# Mutating an antibody Fv against an EthD domain-containing protein

The target is an EthD domain-containing protein from Actinomycetota.

Target sequence: MPKGVMVIQTSPSDPSREDEFNEWYSNTHLPEVCEVPGIVAARRYRVLDDTDPARHSYLAIYELEADDLTATLKELRARTASGQIGLSDTLRLDPPPSIAIYELLE

Starting Fv, with heavy (HC) and light (LC) chains each numbered sequentially: VH: QVQLKESGPGLVAPSQSLSITCTVSGFKMFSSAWHWVRQPPGKGLEWLGVIIGYGITYYNSALMSRVSISKDNSKSQVFLKMKSLQTDDTAMYYCARGVLFITADFTIIDYWGQGTSVTVSS VL: QAVVTQESALTTSPGETVTLTCRSSTGAVTEGQEVNWVQEKPDHLFTGLIGGYGDRVPGVPARFSGSLIGDKAALTITGAQTEDEAIYFCALLYDNQYVFGGGTKLTVL

Folding the sequences together gives this model.
């Protein structure tokens, strides 16, 4: 069964809303994303080295496990389109969050 | 239940400004992208611009000096303003909803309003 | 500014497969280029069909699919229905700006 990770880097829209951002991401967004079949787990991380102002403050790593990883990602996009997976106004959009997807070796 | 409804002036004199309001129901305003598109009589569609987030806008570069898009999330309203109208600005004007992804992409344009007719004539 | 070109008209029959294309003046349409397909029915009834990278809008029949064919974007209707008679627009995204094609009128006879 194909395995991989989806790596997403984000920042709060305003430093004063950082706690609200983390509450939403951890307790609402992460569970909603993990309900997608093939997204089996997730962990969140805070930047340790904050000397680069261009770096996002937070990282989410989603573990992917499905027979067709492309179908998993299409379902994620469909749930976003339908509103099942929403966004918070605590999310910074400029600069935009980043996404990277990797398949497991071996 | 999703609805997008445009409300505009109908008739505008040349050189005057246009203001159109799109009233939205059935969507969270922040989680969507809000597009404006027009269709001149007997012609195809022309994308005017989009607004996302707290007010991040992107415009058709050919029109950007004349077009302004804003919104009021609390009233579920999106606004189009255009200045210096001429007769070739006569068109149906539509608001449309796009999906906003966590990456700030606004790619899927899925729901359209019924449009409002604007005629520019003296 | 980029120009997006579509067939002006196509004719098909119920049950047949028909493919509409969308060409960019700036070069090949690649997998990294966002494409939207929109249907217009009488009286200015616009409905999104396909967006992004071939993502079908929820509720759109499965007979509609978006893809790349050669260096163009394509909308394929597998098993066309009489109610599919409409005008179809594609839109390509260039540097956060959408450019629409001229539209293809599909007749189903």
């Amino acid at each position: 069964m194909p395995k991989g990770v989806m790596v997403i880097q984000t920042s709060p829209s305003d430093p004063s809303r950082e706690d609200e951002f983390n509450e939403w991401y951890s307790n609402t967004h992460l569970p909603e994303v993990c309900e997608v079949p093939g997204i089996v787990a997730a962990r969140r991380y805070r930047v340790l080295d904050d000397t680069d102002p261009a770096r996002h403050s937070y990282l989410a790593i989603y573990e992917l496990e499905a027979d067709d990883l492309t179908a998993t990602l299409k379902e994620l996009r469909a749930r976003t389109a339908s509103g099942q997976i929403g966004l918070s106004d605590t999310l910074r959009l400029d600069p935009p969050p980043s996404i990277a997807i990797y398949e497991l070796l071996e | 239940q999703v609805q997008l409804k445009e409300s505009g002036p109908g008739l505008v004199a040349p050189s005057q400004s246009l203001s159109i309001t799109c009233t939205v129901s059935g969507f969270k305003m922040f989680s969507s992208a809000w597009h404006w598109v027009r269709q001149p009589p007997g012609k195809g569609l022309e994308w005017l611009g989009v607004i996302i987030g707290y007010g991040i806008t992107y415009y058709n570069s050919a029109l950007m000096s004349r077009v302004s898009i804003s919104k009021d999330n609390s009233k579920s309203q999106v606004f189009l303003k255009m200045k210096s109208l001429q007769t070739d600005d006569t068109a149906m004007y539509y608001c449309a909803r796009g999906v906003l992804f966590i990456t700030a992409d606004f790619t899927i344009i899925d729901y359209w309003g019924q449009g409002t007719s604007v005629t520019v004539s003296s | 500014q980029a120009v997006v070109t579509q067939e002006s008209a196509l004719t098909t029959s119920p049950g047949e497969t028909v493919t509409l294309t969308c060409r960019s003046s700036t070069g090949a349409v690649t997998e990294g280029q966002e494409v939207n397909w929109v249907q217009e029915k009488p009286d200015h009834l616009f409905t999104g069909l396909i967006g992004g990278y071939g993502d079908r809008v929820p509720g759109v029949p499965a007979r509609f699919s978006g893809s790349l064919i050669g260096d163009k974007a394509a909308l394929t209707i597998t098993g066309a229905q009489t109610e599919d008679e409409a005008i179809y627009f594609c839109a390509l995204l260039y540097d956060n700006q959408y450019v629409f094609g001229g539209g293809t009128k599909l007749t189903v006879l």

All structures and binding outcomes here come from evaluating computer models, and none is measured.

## 1. HC G53K

The verdict on HC G53K is sharply reduced predicted binding compared with the starting design. HC Gly53, in CDR-H2, just grazes the target's Leu93, whereas the lysine variant cannot be placed reliably on the target. A long, charged side chain probably has no room beside that leucine. Glycine stays.

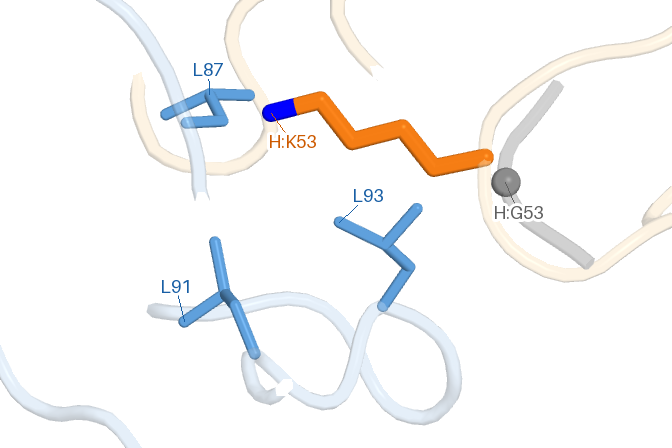
HC G53K laid onto the earlier pose near target Leu87, Leu91 and Leu93, with the old side chain gray, the new one orange and target residues blue. Dashes in these pictures mark polar contacts in a single prediction; the text goes by what most predictions agree on, which may be fewer bonds.

## 2. HC V99Q

HC V99Q is worth a look, because it is predicted to impair binding severely. HC Val99, in CDR-H3, rests against Thr80 and Ala81 on a target helix. Glutamine leaves the model without a dependable binding mode, which suggests that these small residues suit a compact, nonpolar partner. Valine is kept.

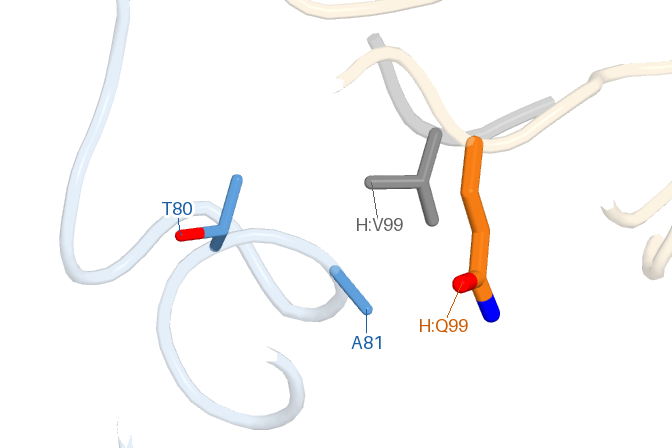
HC V99Q beside target Thr80 and Ala81.

## 3. HC Y54E and LC Q97R

With HC Y54E and LC Q97R, predicted engagement with the target intensifies. HC Tyr54, in CDR-H2, only brushes target Ser13 and Asp89, and the glutamate puts a negative charge near Asp89, which would normally be unfavorable. LC position 97, in CDR-L3, has no consistent target contact as either residue.

The contacts don't explain the gain, and neither mutation can be credited separately. Both go into the best design so far.

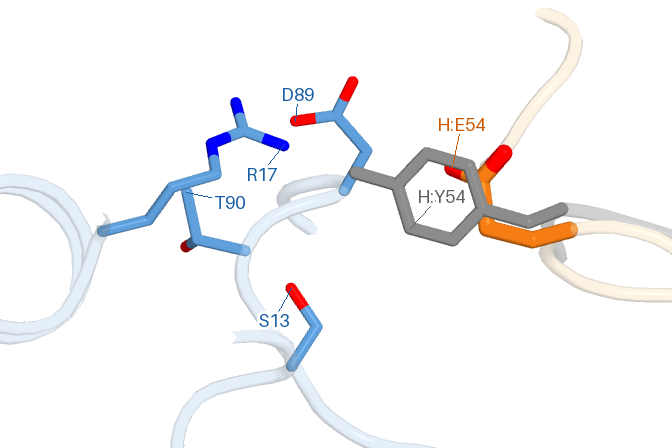
HC Y54E with target Ser13, Arg17, Asp89 and Thr90.

## 4. LC L93R

The verdict on LC L93R is improved predicted binding over the best design so far. Neither leucine nor arginine at this CDR-L3 position makes lasting contact with the target, and elsewhere HC Ile102 loses touch with target Leu91. Any benefit is presumably indirect, since the contacts offer no explanation. The arginine is carried forward.

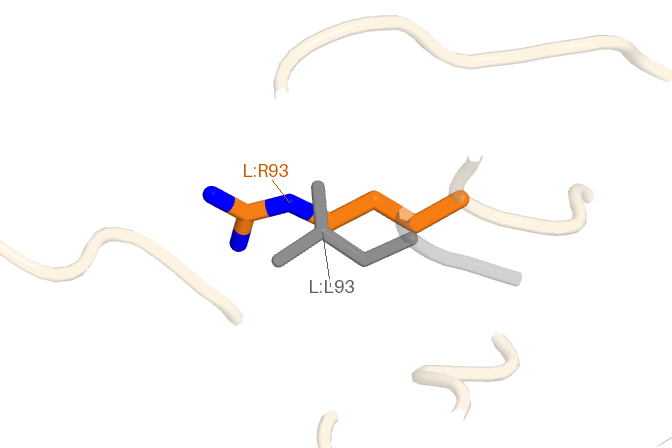
LC L93R, with no target residue near enough to draw.

## 5. HC T103D

HC T103D deserves a look, because it improves modelled binding. Threonine and aspartate at this CDR-H3 position both lie against Ile99 on a target strand, so the differences are elsewhere. HC Thr107 gains a hydrogen bond to target Arg77, and LC Tyr53 settles against the same arginine. HC Ile102 recovers target Leu91 while letting go of Tyr25.

Aspartate is no natural partner for isoleucine, so my inference is that it helps CDR-H3 sit better as a whole. It joins the best design so far.

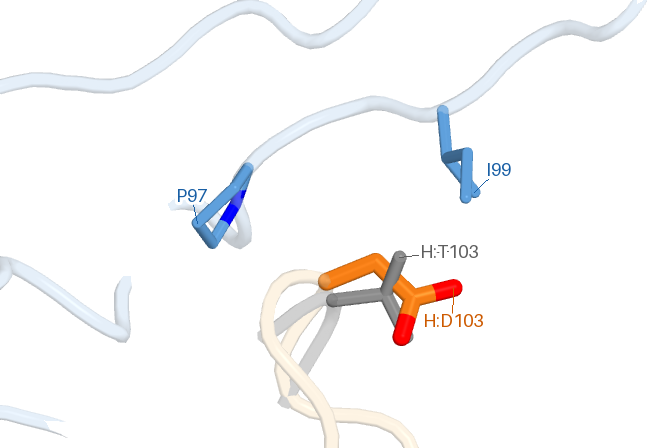
HC T103D next to target Pro97 and Ile99.

## 6. HC D110E

The HC D110E variant's predicted engagement with the target fades badly. Both acids at this CDR-H3 position only skim target Ala81. However, the hydrogen bond from HC Thr107 to target Arg77 disappears, and HC Ile102 trades target Leu91 for Tyr25. The charge is unchanged, so aspartate's exact length may matter for supporting the loop. It stays.

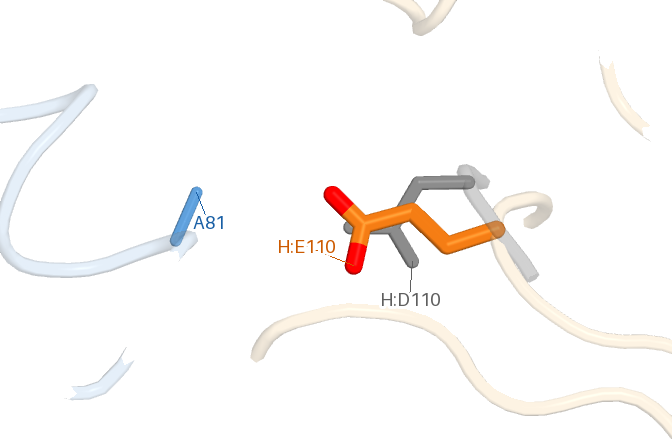
HC D110E near target Ala81.

## 7. HC L100H and LC D55T

The verdict on HC L100H with LC D55T is a large drop in predicted binding. HC Leu100, in CDR-H3, makes a hydrophobic contact with target Leu87. LC Asp55, in CDR-L2, sits against target Arg77 and forms a salt bridge with it.

The double mutant has no trustworthy modelled placement. Histidine is more polar than leucine and threonine lacks aspartate's charge, so either could be responsible. Neither is kept.

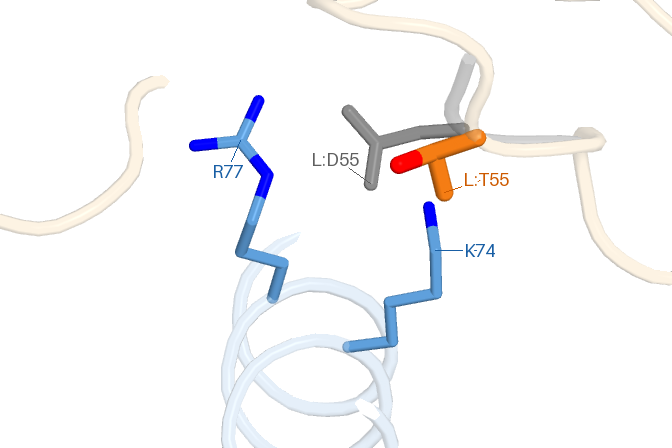
LC D55T laid onto the earlier pose, with target Lys74 and Arg77.

## 8. HC F101L

HC F101L merits attention, because it greatly weakens predicted binding. HC Phe101, in CDR-H3, spans Arg77 and Thr80 on the target helix, while leucine reaches only Thr80. HC Thr107 also loses its hydrogen bond to Arg77, and HC Ile102 comes away from target Thr10. A flat phenyl ring probably supports the arginine's side chain in a way that leucine cannot. Phenylalanine remains.

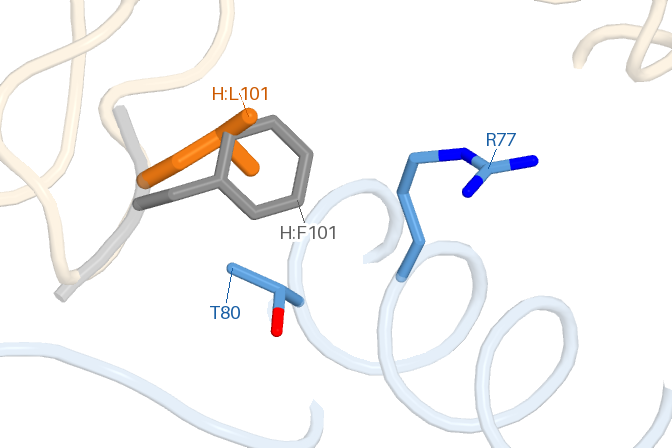
HC F101L against target Arg77 and Thr80.

## 9. HC I56T and HC F101Y

With HC I56T and HC F101Y, engagement is expected to fall steeply. HC Ile56, in CDR-H2, leans on target Leu93, a contact that the smaller, more polar threonine does not hold. HC Tyr101 still covers target Arg77 and Thr80, but HC Ile102 loses target Thr10 and Leu91, and HC Thr107 no longer bonds to Arg77. This variant alone cannot apportion the loss, and both mutations are dropped.

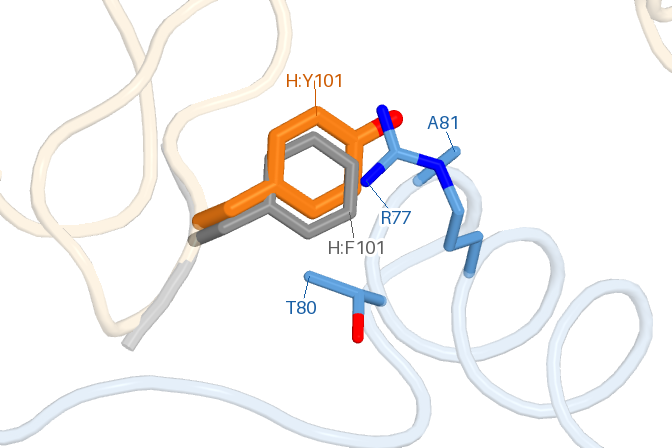
HC F101Y with target Arg77, Thr80 and Ala81.

## 10. HC T107G and LC D55N

The verdict on HC T107G plus LC D55N is much weaker predicted binding. Glycine removes the CDR-H3 threonine's hydrogen bond to target Arg77. Asparagine gives up the salt bridge and only lightly meets target Lys74, Arg77 and Ala78.

Arg77 finds replacement salt bridges with HC Asp105 and LC Glu34. Meanwhile, HC Phe30 loses target Leu87, and the hydrogen bonds from HC Ser31 and HC Arg97 to the backbones of target Leu87 and Ala81 break. The new charge pairs apparently cannot make up for these losses. Neither mutation is retained.

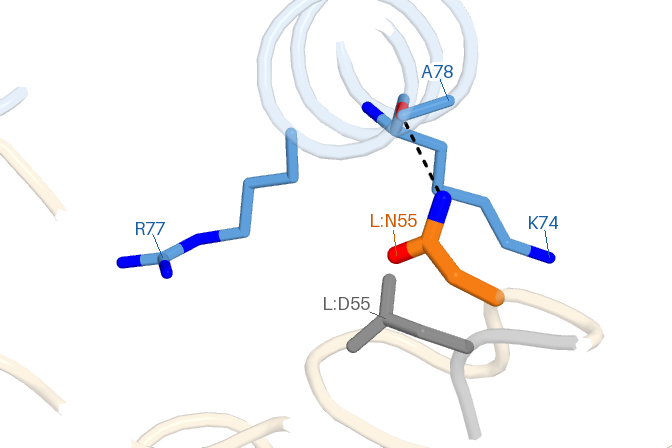
LC D55N near target Lys74, Arg77 and Ala78.

## 11. HC R97L

HC R97L is instructive, because it cuts predicted binding heavily. HC Arg97, at the base of CDR-H3, hydrogen-bonds to the backbone of target Ala81. A leucine side chain cannot donate such a bond, and the variant's position on the target becomes uncertain. The arginine likely serves as an anchor, and it stays.

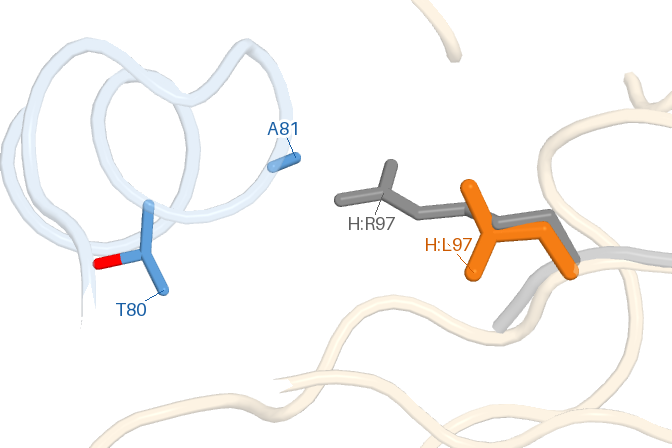
HC R97L laid onto the earlier pose, beside target Thr80 and Ala81.

## 12. HC L100R

The HC L100R variant's computed engagement drops off dramatically. The leucine's contact with target Leu87 gives way to a complex that cannot be modelled with confidence. As with the histidine in variant 7, a polar group probably fits poorly against this hydrophobic spot, and here no second mutation clouds the result. Leucine is retained.

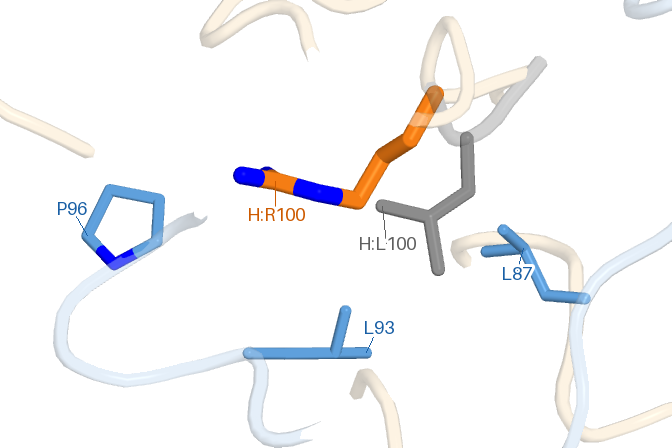
HC L100R among target Leu87, Leu93 and Pro96.

## 13. HC F101Y

The verdict on HC F101Y alone is strongly reduced predicted binding. The ring still meets target Arg77 and Thr80, yet HC Thr107 and LC Tyr53 both lose Arg77, and HC Ile102 loses target Thr10. The added hydroxyl seems to upset a close fit.

This mutation could therefore account for variant 9, leaving the effect of HC I56T unknown. Phenylalanine, preferred over both leucine and tyrosine, stays.

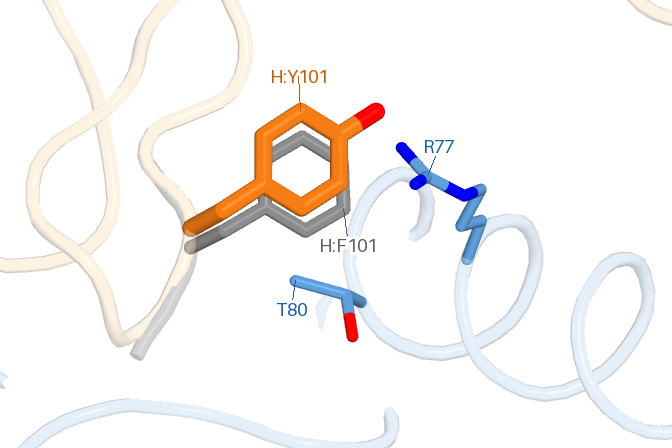
HC F101Y beside target Arg77 and Thr80.

## 14. HC F30L and HC V99T

HC F30L with HC V99T is worth examining, because the pair is predicted to harm binding substantially. HC Phe30, in CDR-H1, lies across a target loop at Leu87, Ser88, Asp89 and Leu93, while HC Val99 meets target Thr80 and Ala81.

No convincing bound arrangement emerges for the variant. Leucine offers less surface than phenylalanine, and threonine swaps a valine methyl for a hydroxyl. Either could matter, and both are discarded.

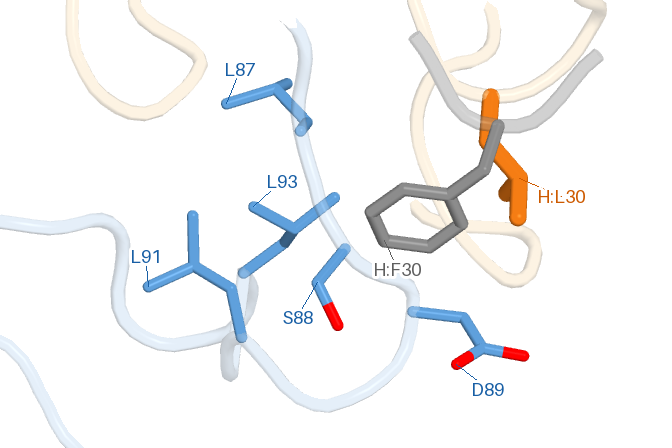
HC F30L with target Leu87, Ser88, Asp89, Leu91 and Leu93.

## 15. HC D110G and LC P58K

With HC D110G and LC P58K, modelled engagement declines sharply. Glycine loses the aspartate's glancing contact with target Ala81, and LC position 58, in CDR-L2, has no regular target contact before or after. The HC Thr107 bond to target Arg77 goes again, as does the HC Ile102 contact with target Thr10.

This fits a loop-supporting role for HC Asp110, although the LC mutation may contribute. Neither is carried forward.

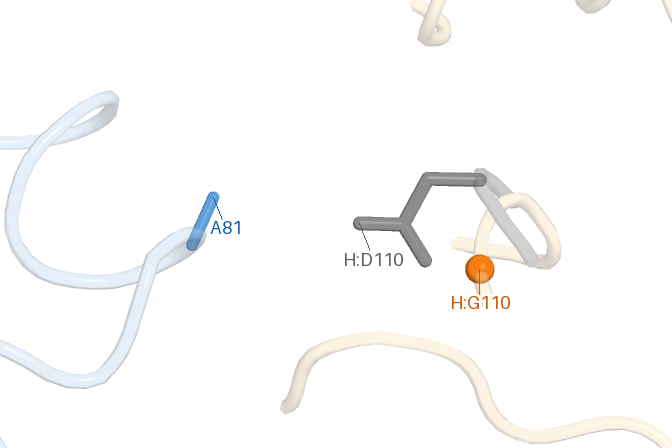
HC D110G near target Ala81.

## 16. HC D103Y

The verdict on HC D103Y is a major loss of predicted binding. Where aspartate touches only target Ile99, tyrosine also reaches Met6, Ile8, His29, Val33 and Leu76, and hydrogen-bonds to the target's His29 and Tyr62.

The binder shifts, however. HC Ile102 gains target Pro97 but leaves Ile8 and Thr10, and HC Ser31 loses its bond to the backbone of target Leu87. The bulky ring seems to win its contacts by displacing more valuable ones. Aspartate stays.

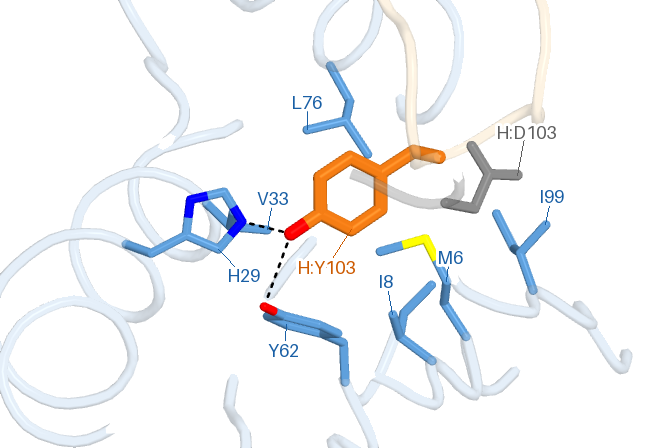
HC D103Y, with the old binder laid onto the new pose, among target Met6, Ile8, His29, Val33, Tyr62, Leu76 and Ile99.

## The final design and what the target wants

The best design overall is variant 5, carrying HC Y54E, HC T103D, LC L93R and LC Q97R. It is predicted to bind far better than the starting Fv, and its interface is modelled with confidence.

Final sequence: VH: QVQLKESGPGLVAPSQSLSITCTVSGFKMFSSAWHWVRQPPGKGLEWLGVIIGEGITYYNSALMSRVSISKDNSKSQVFLKMKSLQTDDTAMYYCARGVLFIDADFTIIDYWGQGTSVTVSS VL: QAVVTQESALTTSPGETVTLTCRSSTGAVTEGQEVNWVQEKPDHLFTGLIGGYGDRVPGVPARFSGSLIGDKAALTITGAQTEDEAIYFCALRYDNRYVFGGGTKLTVL

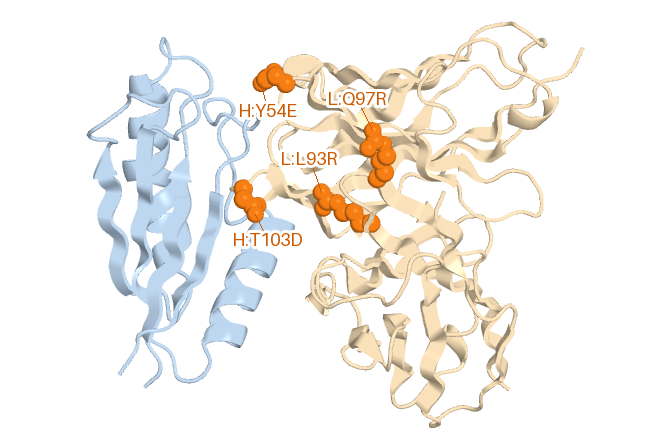
The whole final complex, with the target pale blue, the binder pale orange and side chains that differ from the start shown as orange spheres.

Along the target helix, the predictions favor surrounding Arg77 with the phenyl ring of HC Phe101, a hydrogen bond from HC Thr107, the ring of LC Tyr53 and the negative charge of LC Asp55. Target Thr80 and Ala81 suit a compact hydrophobe like HC Val99, with HC Arg97 bonding to the Ala81 backbone.

Around target Leu87 and Leu93, they favor nonpolar cover from HC Phe30, Ile56, Leu100 and Ala104, plus the hydrogen bond from HC Ser31 and space at HC Gly53. HC Ile102 reaches target Ile8, Thr10, His29, Leu87 and Leu91, and next to it the small HC Asp103 does best. The support for HC Phe30, HC Ile56, HC Thr107 and LC Asp55 comes only from contacts and paired mutations, while HC Ser31, Ile102 and Ala104 and LC Tyr53 are never varied.

The predictions argue against long polar side chains at HC 53, 99 or 100, a bulky ring at HC 103, and losing HC Arg97. Even conservative changes to HC Phe101 or Asp110 are costly. The computed gains come instead from positions with little or no direct contact, while the main hydrophobic and hydrogen-bonding residues stay in place.